The starting design is a 123-residue nanobody that sits against small ribosomal subunit protein bS16 from the Terrabacteria group, reaching its helices, strands and loops with all three CDRs. Every statement about binding here rests on computed assessments of predicted structures, with nothing measured.

Target sequence: MAVKLRLTRVGKTKQPQYRIVAADARSPRDGRFIEILGQYNPREEPSLINVDNDKIVKWLSEGAQPSERVAKIIKISGAQEQYEAAKAAGK

Starting nanobody: EVQLLESGGGLVQPGGSLRLSCAASGFSGYFHYASWVRQAPGKGPEWVSGINHDGSYTYYADSVKGRFTISRDNSKNTLYLQMNSLRAEDTAVYYCARYAISGSSIGDDEYYRGQGTLVTVSS

Structure prediction before any mutation:
């Protein structure tokens, strides 16, 4: 099963928000997902990034592929740093 | 412009405690994720602990779990590391590290690291 980490748009027209989700790569981008990983709201000042790094690290260790935007989000959230640290320790 | 200043390092006996601080200046927002990374003499950098934007999630390397506590005070834009039960292997320069968004979008991510504060654990 190929898993992607991607954004799913939620919220109202005036305040669009996103969920970061783990989803089967074959699933449509209509909001179907395996697991919710957090929230991202680009319209807030500063942008809201509220994600569960432990879940993200778990999915990355299982080979999940983040979309380009999710890859940037998880750098800012610290999940990428934690994933790299876990990899270094587990070798 | 943006500056991170670590403080609170020093010489301490094994079993002792230290509290490190990291103050940020020259930045009009706040940092999202923040972390402590240490580098012992002759070794590469080692991630120690991390904390999310509001402190609701904290993360620790196995080598420090139960002994170190990370916290933050966003009103002072300051990051802390309480280090208890210190051991000789904790001897290192400790750096705070933070990612920030420099613009109104996530396309402009910037990584910041301070100059470090030396912690020496020795009898």
């Amino acid at each position: 099963m190929a898993v992607k980490l991607r954004l799913t748009r939620v919220g109202k027209t005036k305040q669009p928000q996103y969920r970061i989700v783990a989803a089967d790569a074959r699933s449509p981008r209509d909001g179907r997902f395996i697991e919710i990983l957090g929230q991202y709201n680009p319209r807030e000042e500063p942008s809201l990034i509220n994600v569960d790094n432990d879940k993200i690290v778990k999915w990355l260790s299982e080979g999940a592929q983040p979309s380009e935007r999710v890859a940037k989000i998880i750098k800012i959230s610290g999940a990428q740093e934690q994933y790299e640290a876990a990899k270094a320790a587990g070798k | 412009e943006v500056q991170l200043l670590e403080s609170g390092g020093g010489l301490v006996q094994p079993g002792g405690s230290l509290r490190l601080s990291c103050a940020a200046s020259g930045f009009s927002g706040y940092f999202h994720y923040a972390s402590w990374v240490r580098q012992a003499p002759g070794k590469g950098p080692e991630w120690v602990s991390g904390i999310n934007h509001d402190g609701s999630y904290t993360y620790y390397a196995d080598s420090v779990k139960g002994r170190f506590t990370i916290s933050r005070d966003n009103s002072k834009n300051t990051l802390y590391l309480q280090m208890n039960s210190l051991r000789a292997e904790d001897t290192a320069v400790y750096y705070c590290a933070r990612y920030a968004i420099s613009g109104s979008s996530i396309g402009d991510d910037e990584y910041y690291r301070g100059q470090g504060t030396l912690v020496t654990v020795s009898s």

Residues are numbered sequentially along each chain, without an antibody numbering scheme. In CDR1, H32 lies against target P46, I49 and I76, while Y33 and S35 hydrogen-bond to target E81, which framework W47 also touches. CDR2 meets target N50, N53, D54 and Q82, and CDR3 gathers around target I76. This design begins as the current lead, and every edit is to the nanobody.

Round 1. Y30 rests on target P46, while Y33 lies over target S77 and G78 and hydrogen-bonds to E81 and Q82. What happens with Y30N and Y33R together?

Prediction: The pair is predicted to weaken binding greatly and is dropped. No reliable pose emerges, so the new contacts are unknown. Losing the anchoring tyrosine at 33 is a plausible cause, but this round cannot separate the edits.

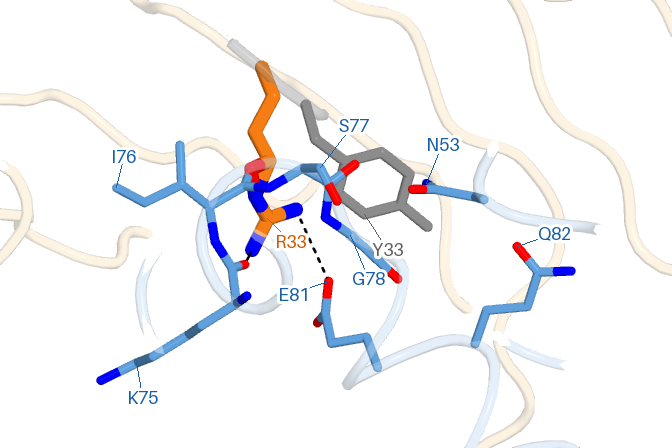
Y33R near target S77, G78, E81 and Q82, with the old side chain gray, the new one orange and target residues blue. Dashes in these pictures mark polar contacts in a single prediction; the description keeps to bonds found in a majority of the models.

Round 2. What does Y30N do alone, replacing the ring that rests on target P46?

Prediction: Predicted affinity is essentially unchanged, and the current lead stays. N30 makes no lasting target contact, while binder I106 picks up target K72. The P46 contact seems dispensable, which points to Y33R as the problem in round 1.

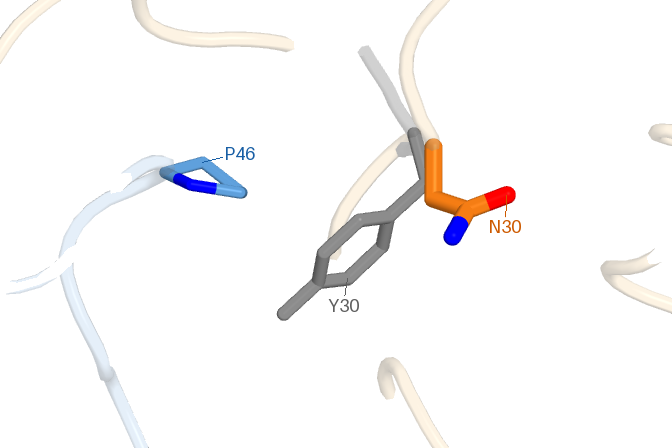
Y30N beside target P46.

Round 3. Y30 touches target P46, and S104 in CDR3 only grazes target E45 and S47. How do Y30R and S104G fare?

Prediction: Modelled binding holds level, and neither edit is kept. R30 still lies on P46, and G104 grazes the same residues as the serine, suggesting that little depends on either original side chain.

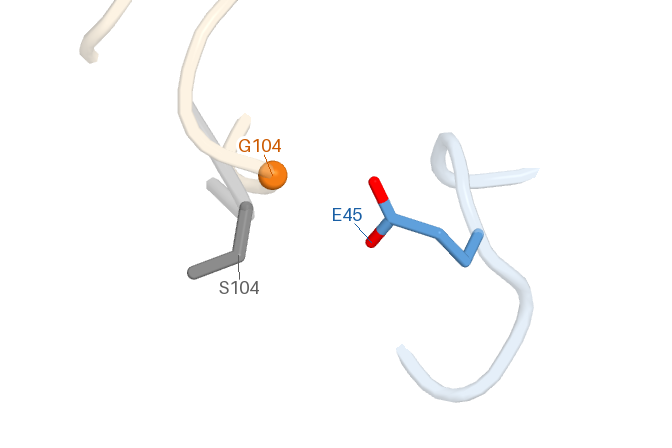
S104G near target E45.

Round 4. Y33 engages target S77, G78, E81 and Q82, whereas S104 skims target E45 and S47. What follows from Y33S with S104Q?

Prediction: Predicted affinity decreases sharply, so the current lead stands. The variant cannot be placed on the target with confidence. Serine is probably too small to supply the tyrosine's packing and reach, though S104Q may contribute.

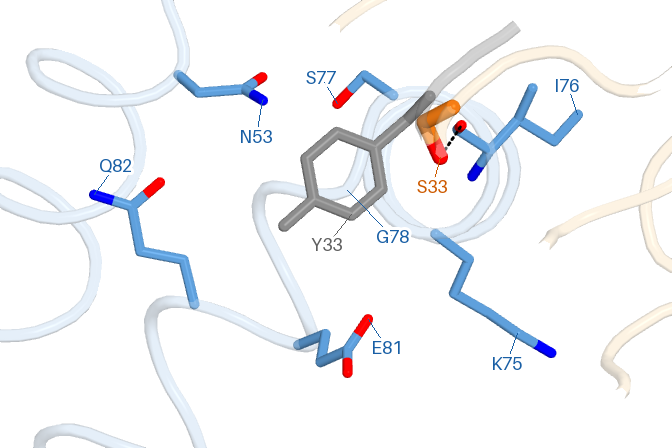
Y33S with target S77, G78, E81 and Q82.

Round 5. S35 hydrogen-bonds to target E81, and G107 just brushes target K72. What is the effect of S35T and G107D?

Prediction: Computed affinity hardly moves, and the pair is set aside. D107 forms salt bridges with target R69 and K72, but T35 scarcely reaches E81. Binder Y57, D62 and I106 also gain contacts with target D52, K91 and R69, respectively. Gains and losses may cancel, or the salt bridges may add little because charged groups must give up water to pair.

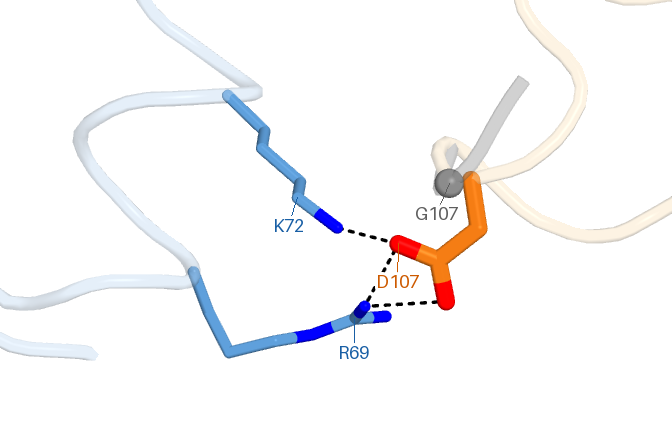
G107D beside target R69 and K72.

Round 6. D109 in CDR3 lies against target I76. How does D109Y compare?

Prediction: This edit is predicted to strengthen binding, and it joins the current lead. Y109 covers target K75 as well as I76, and binder I106 gains contact with target R69. An aromatic ring probably suits isoleucine and the hydrocarbon stem of lysine better than a short, charged aspartate does.

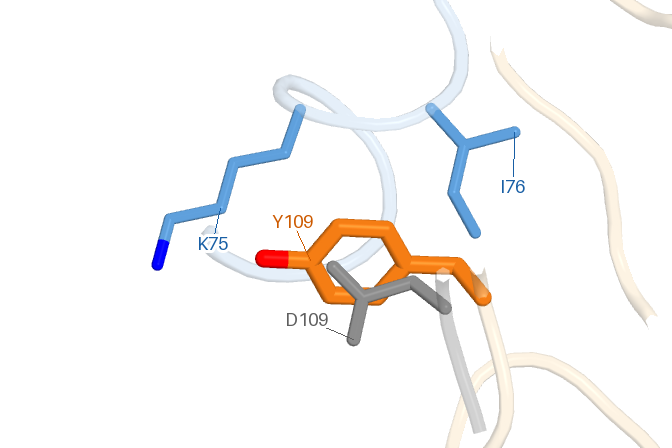
D109Y next to target K75 and I76.

Round 7. In the current lead, Y33 sits against target S77, G78 and Q82 and hydrogen-bonds to E81. What does Y33H do?

Prediction: Predicted affinity decreases, and tyrosine stays. H33 still lies on S77 and G78 and adds a hydrogen bond to the S77 backbone, but it no longer engages E81 or Q82. The smaller ring seems unable to span the whole patch.

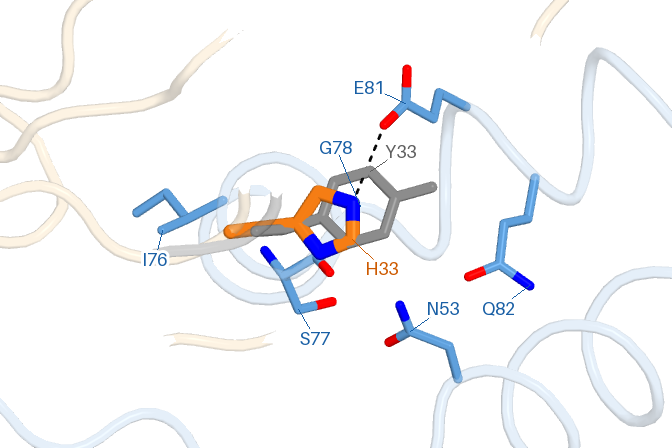
Y33H among target S77, G78, E81 and Q82.

Round 8. Y30 still leans on target P46. What comes of Y30M?

Prediction: Binding is predicted to stay about the same, so the edit is not carried forward. M30 keeps the P46 contact, binder H32 picks up target P46 and the S47 backbone, and binder Y57 meets target D52. Position 30 appears tolerant of quite different chemistry.

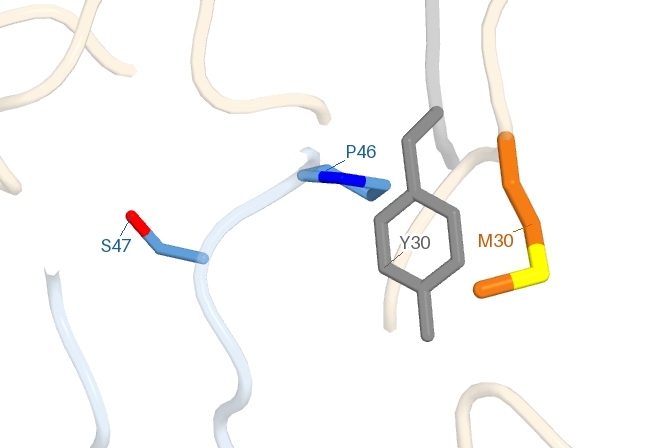
Y30M near target P46 and S47.

Round 9. Y111, near the end of CDR3, has no consistent contact with the target. How does the design respond to Y111R?

Prediction: The edit is predicted to weaken binding severely and is discarded. No dependable pose remains, and direct contacts do not explain the loss. One possibility is that a positive charge here disturbs the shape of CDR3 or its fit against the nanobody's own framework.

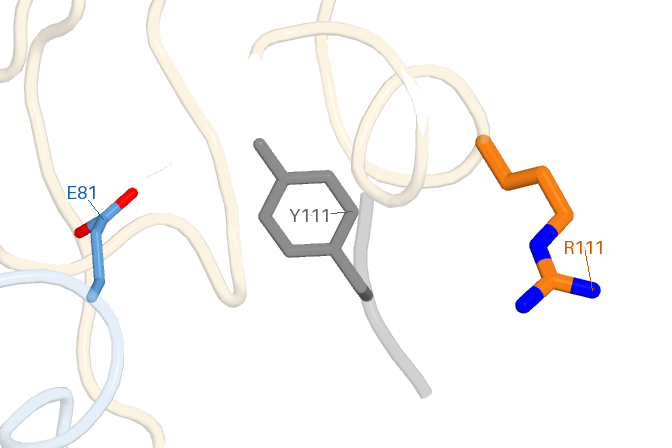
Y111R laid onto the earlier design's pose, near target E81.

Round 10. In CDR2, Y57 lightly touches target N50 and V51, while Y59 lies across target N53, D54 and Q82 and hydrogen-bonds to the N53 backbone. What do Y57F and Y59A bring?

Prediction: Expected affinity decreases, leaving the current lead in place. F57 now contacts N53 and Q82, while A59 retains only a faint touch on Q82. Phenylalanine may fill some of the vacated space without replacing the hydrogen bond, although neither edit is tested alone.

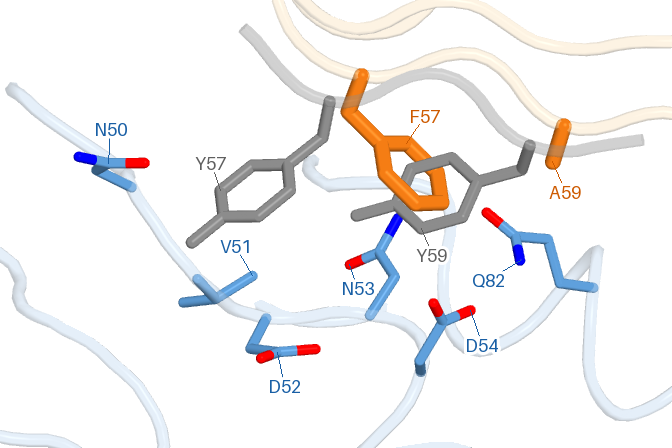
Y59A and Y57F with target N50 through D54 and Q82.

Round 11. H32 in the current lead sits against target I49 and I76. What happens with H32Y?

Prediction: Predicted affinity increases, and the current lead now carries H32Y along with D109Y. Y32 keeps the isoleucine contacts and hydrogen-bonds to the backbone of target S47. Histidine makes that bond in some models too, so the benefit may come from the way the larger ring fits this nonpolar patch.

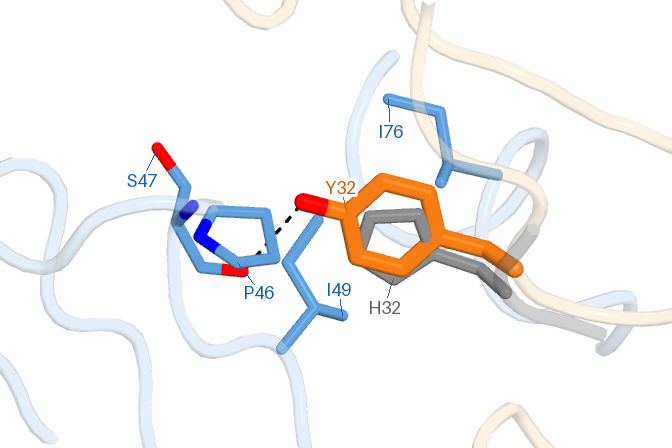
H32Y beside target P46, S47, I49 and I76.

Round 12. Binder N52 makes only glancing contact with target N50. How does N52H fare?

Prediction: It is predicted to weaken binding, so asparagine remains. H52 hydrogen-bonds to target N53 and the S77 backbone. Meanwhile, binder H53 loses target N50, and binder Y99 gives up target K75 while gaining E81. The bulkier residue may shift its surroundings at a cost that the new bonds do not repay.

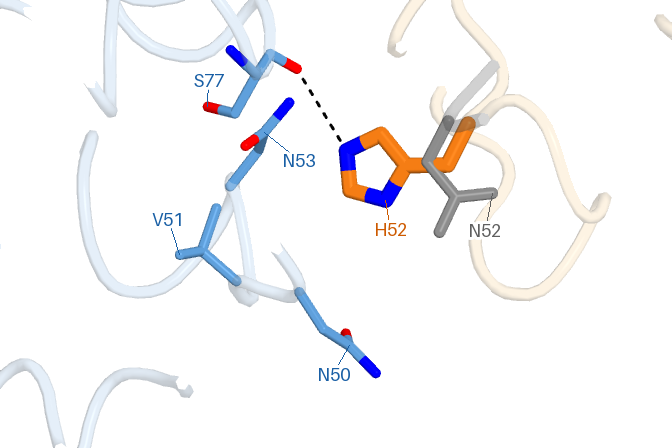
N52H near target N50, V51, N53 and S77.

Round 13. Y30 rests on target P46, and Y32 contacts target I49, I76 and the S47 backbone. What is the result of Y30R with Y32H?

Prediction: Modelled affinity decreases, and both tyrosines stay. R30 keeps P46. H32 touches P46 and I76 and retains the S47 hydrogen bond but loses I49, while binder Y33 stops packing against target Q82. Given rounds 3 and 11, the return to histidine is the likelier cause.

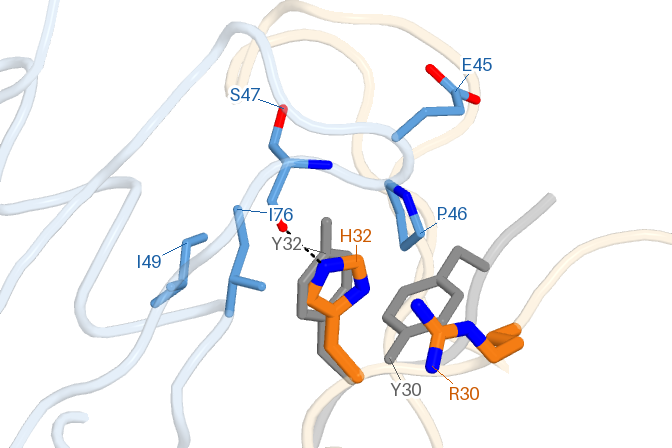
Y32H and Y30R with target E45, P46, S47, I49 and I76.

Round 14. Y32 lies against target I49 and I76 and bonds to the S47 backbone, while S35 hydrogen-bonds to target E81. What do Y32W and S35K do together?

Prediction: A large decrease in predicted affinity rules out the pair. W32 contacts P46, S47 and I49 but leaves I76, and K35 forms a salt bridge with E81. Binder H53 and I106 gain target L48 and I49, respectively, yet binder Y33 loses its hold on E81 and Q82. Either larger side chain could be crowding Y33, and lysine may compete with it for E81.

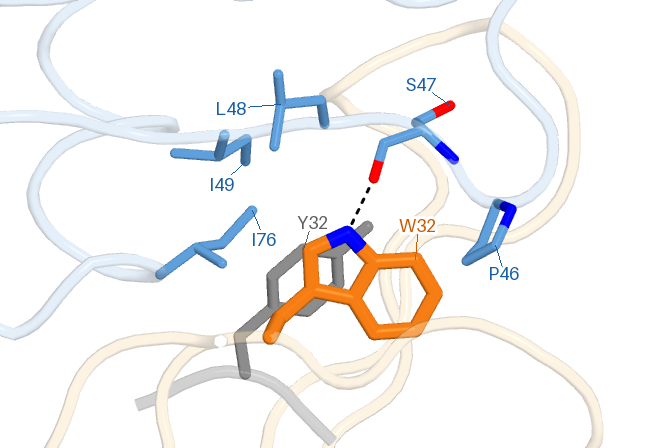
Y32W beside target P46 through I49 and I76.

Round 15. I101 touches target I76, and Y111 now faintly brushes target E81. How do I101L and Y111L compare with the current lead?

Prediction: Together they are predicted to strengthen binding, and both are kept. L101 stays on I76, and L111 has no stable target contact. Binder Y99 leaves I76 to lie against E81 and hydrogen-bond with it. The leucines may let CDR3 settle more favorably, but neither can be credited alone, and a similar Y99 bond accompanies a loss in round 12.

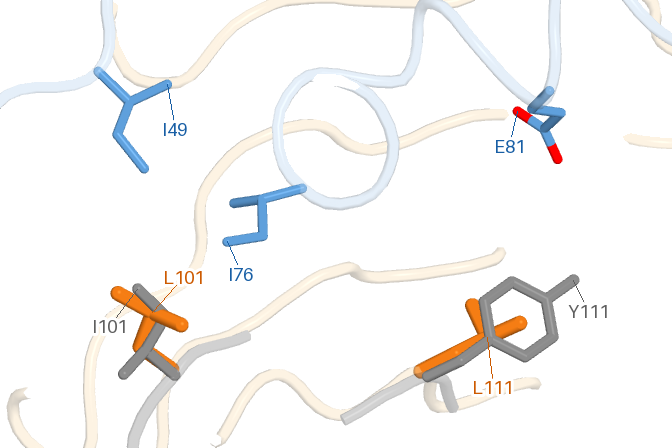
I101L and Y111L with target I49, I76 and E81.

Round 16. I106 nestles among target Y40, R69, K72, I73 and I76. What does I106L change?

Prediction: Expected affinity remains much the same, and isoleucine is retained. L106 loses I76 but keeps the other contacts, suggesting that this site accepts either branched hydrophobic shape.

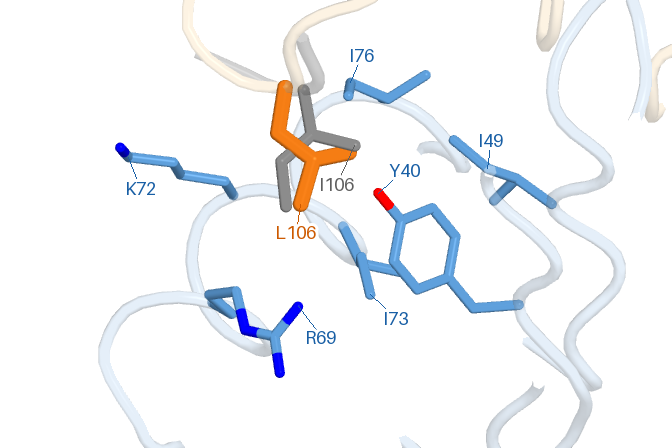
I106L among target Y40, I49, R69, K72, I73 and I76.

The best design overall is the round 15 variant, carrying H32Y, I101L, D109Y and Y111L. Its interface is modelled with confidence, and it is predicted to bind far more strongly than the start.

Final nanobody: EVQLLESGGGLVQPGGSLRLSCAASGFSGYFYYASWVRQAPGKGPEWVSGINHDGSYTYYADSVKGRFTISRDNSKNTLYLQMNSLRAEDTAVYYCARYALSGSSIGDYELYRGQGTLVTVSS

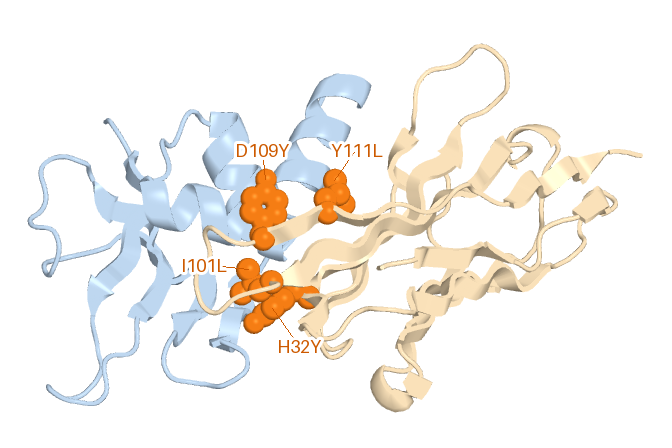
The whole final complex, with the target pale blue, the nanobody pale orange and side chains that differ from the start as orange spheres.

The predictions favor a binder that covers the surface around target I76 with aromatic and aliphatic side chains. That means tyrosine at binder position 32, reaching target I49, I76 and the S47 backbone, tyrosine at 109 over target K75 and I76, and isoleucine or leucine at 106 against target Y40 and I73. Leucines at binder positions 101 and 111 are favored as a pair.

Around target E81 and Q82, the predictions favor rings that can both pack and hydrogen-bond. Binder Y33 appears central, since every variant replacing it fares worse. The best design accompanies it with a small S35, with W47 and Y99 on target E81, and with Y59 bonded to the target N53 backbone. Binder position 30 is permissive, and 104 appears to accept glycine.

The changes to avoid in the binder are replacing Y33, placing histidine at 52 or arginine at 111, combining Y57F with Y59A, and combining Y32W with S35K. Added salt bridges and hydrogen bonds do not reliably raise predicted affinity for this target, especially when existing contacts are lost along the way.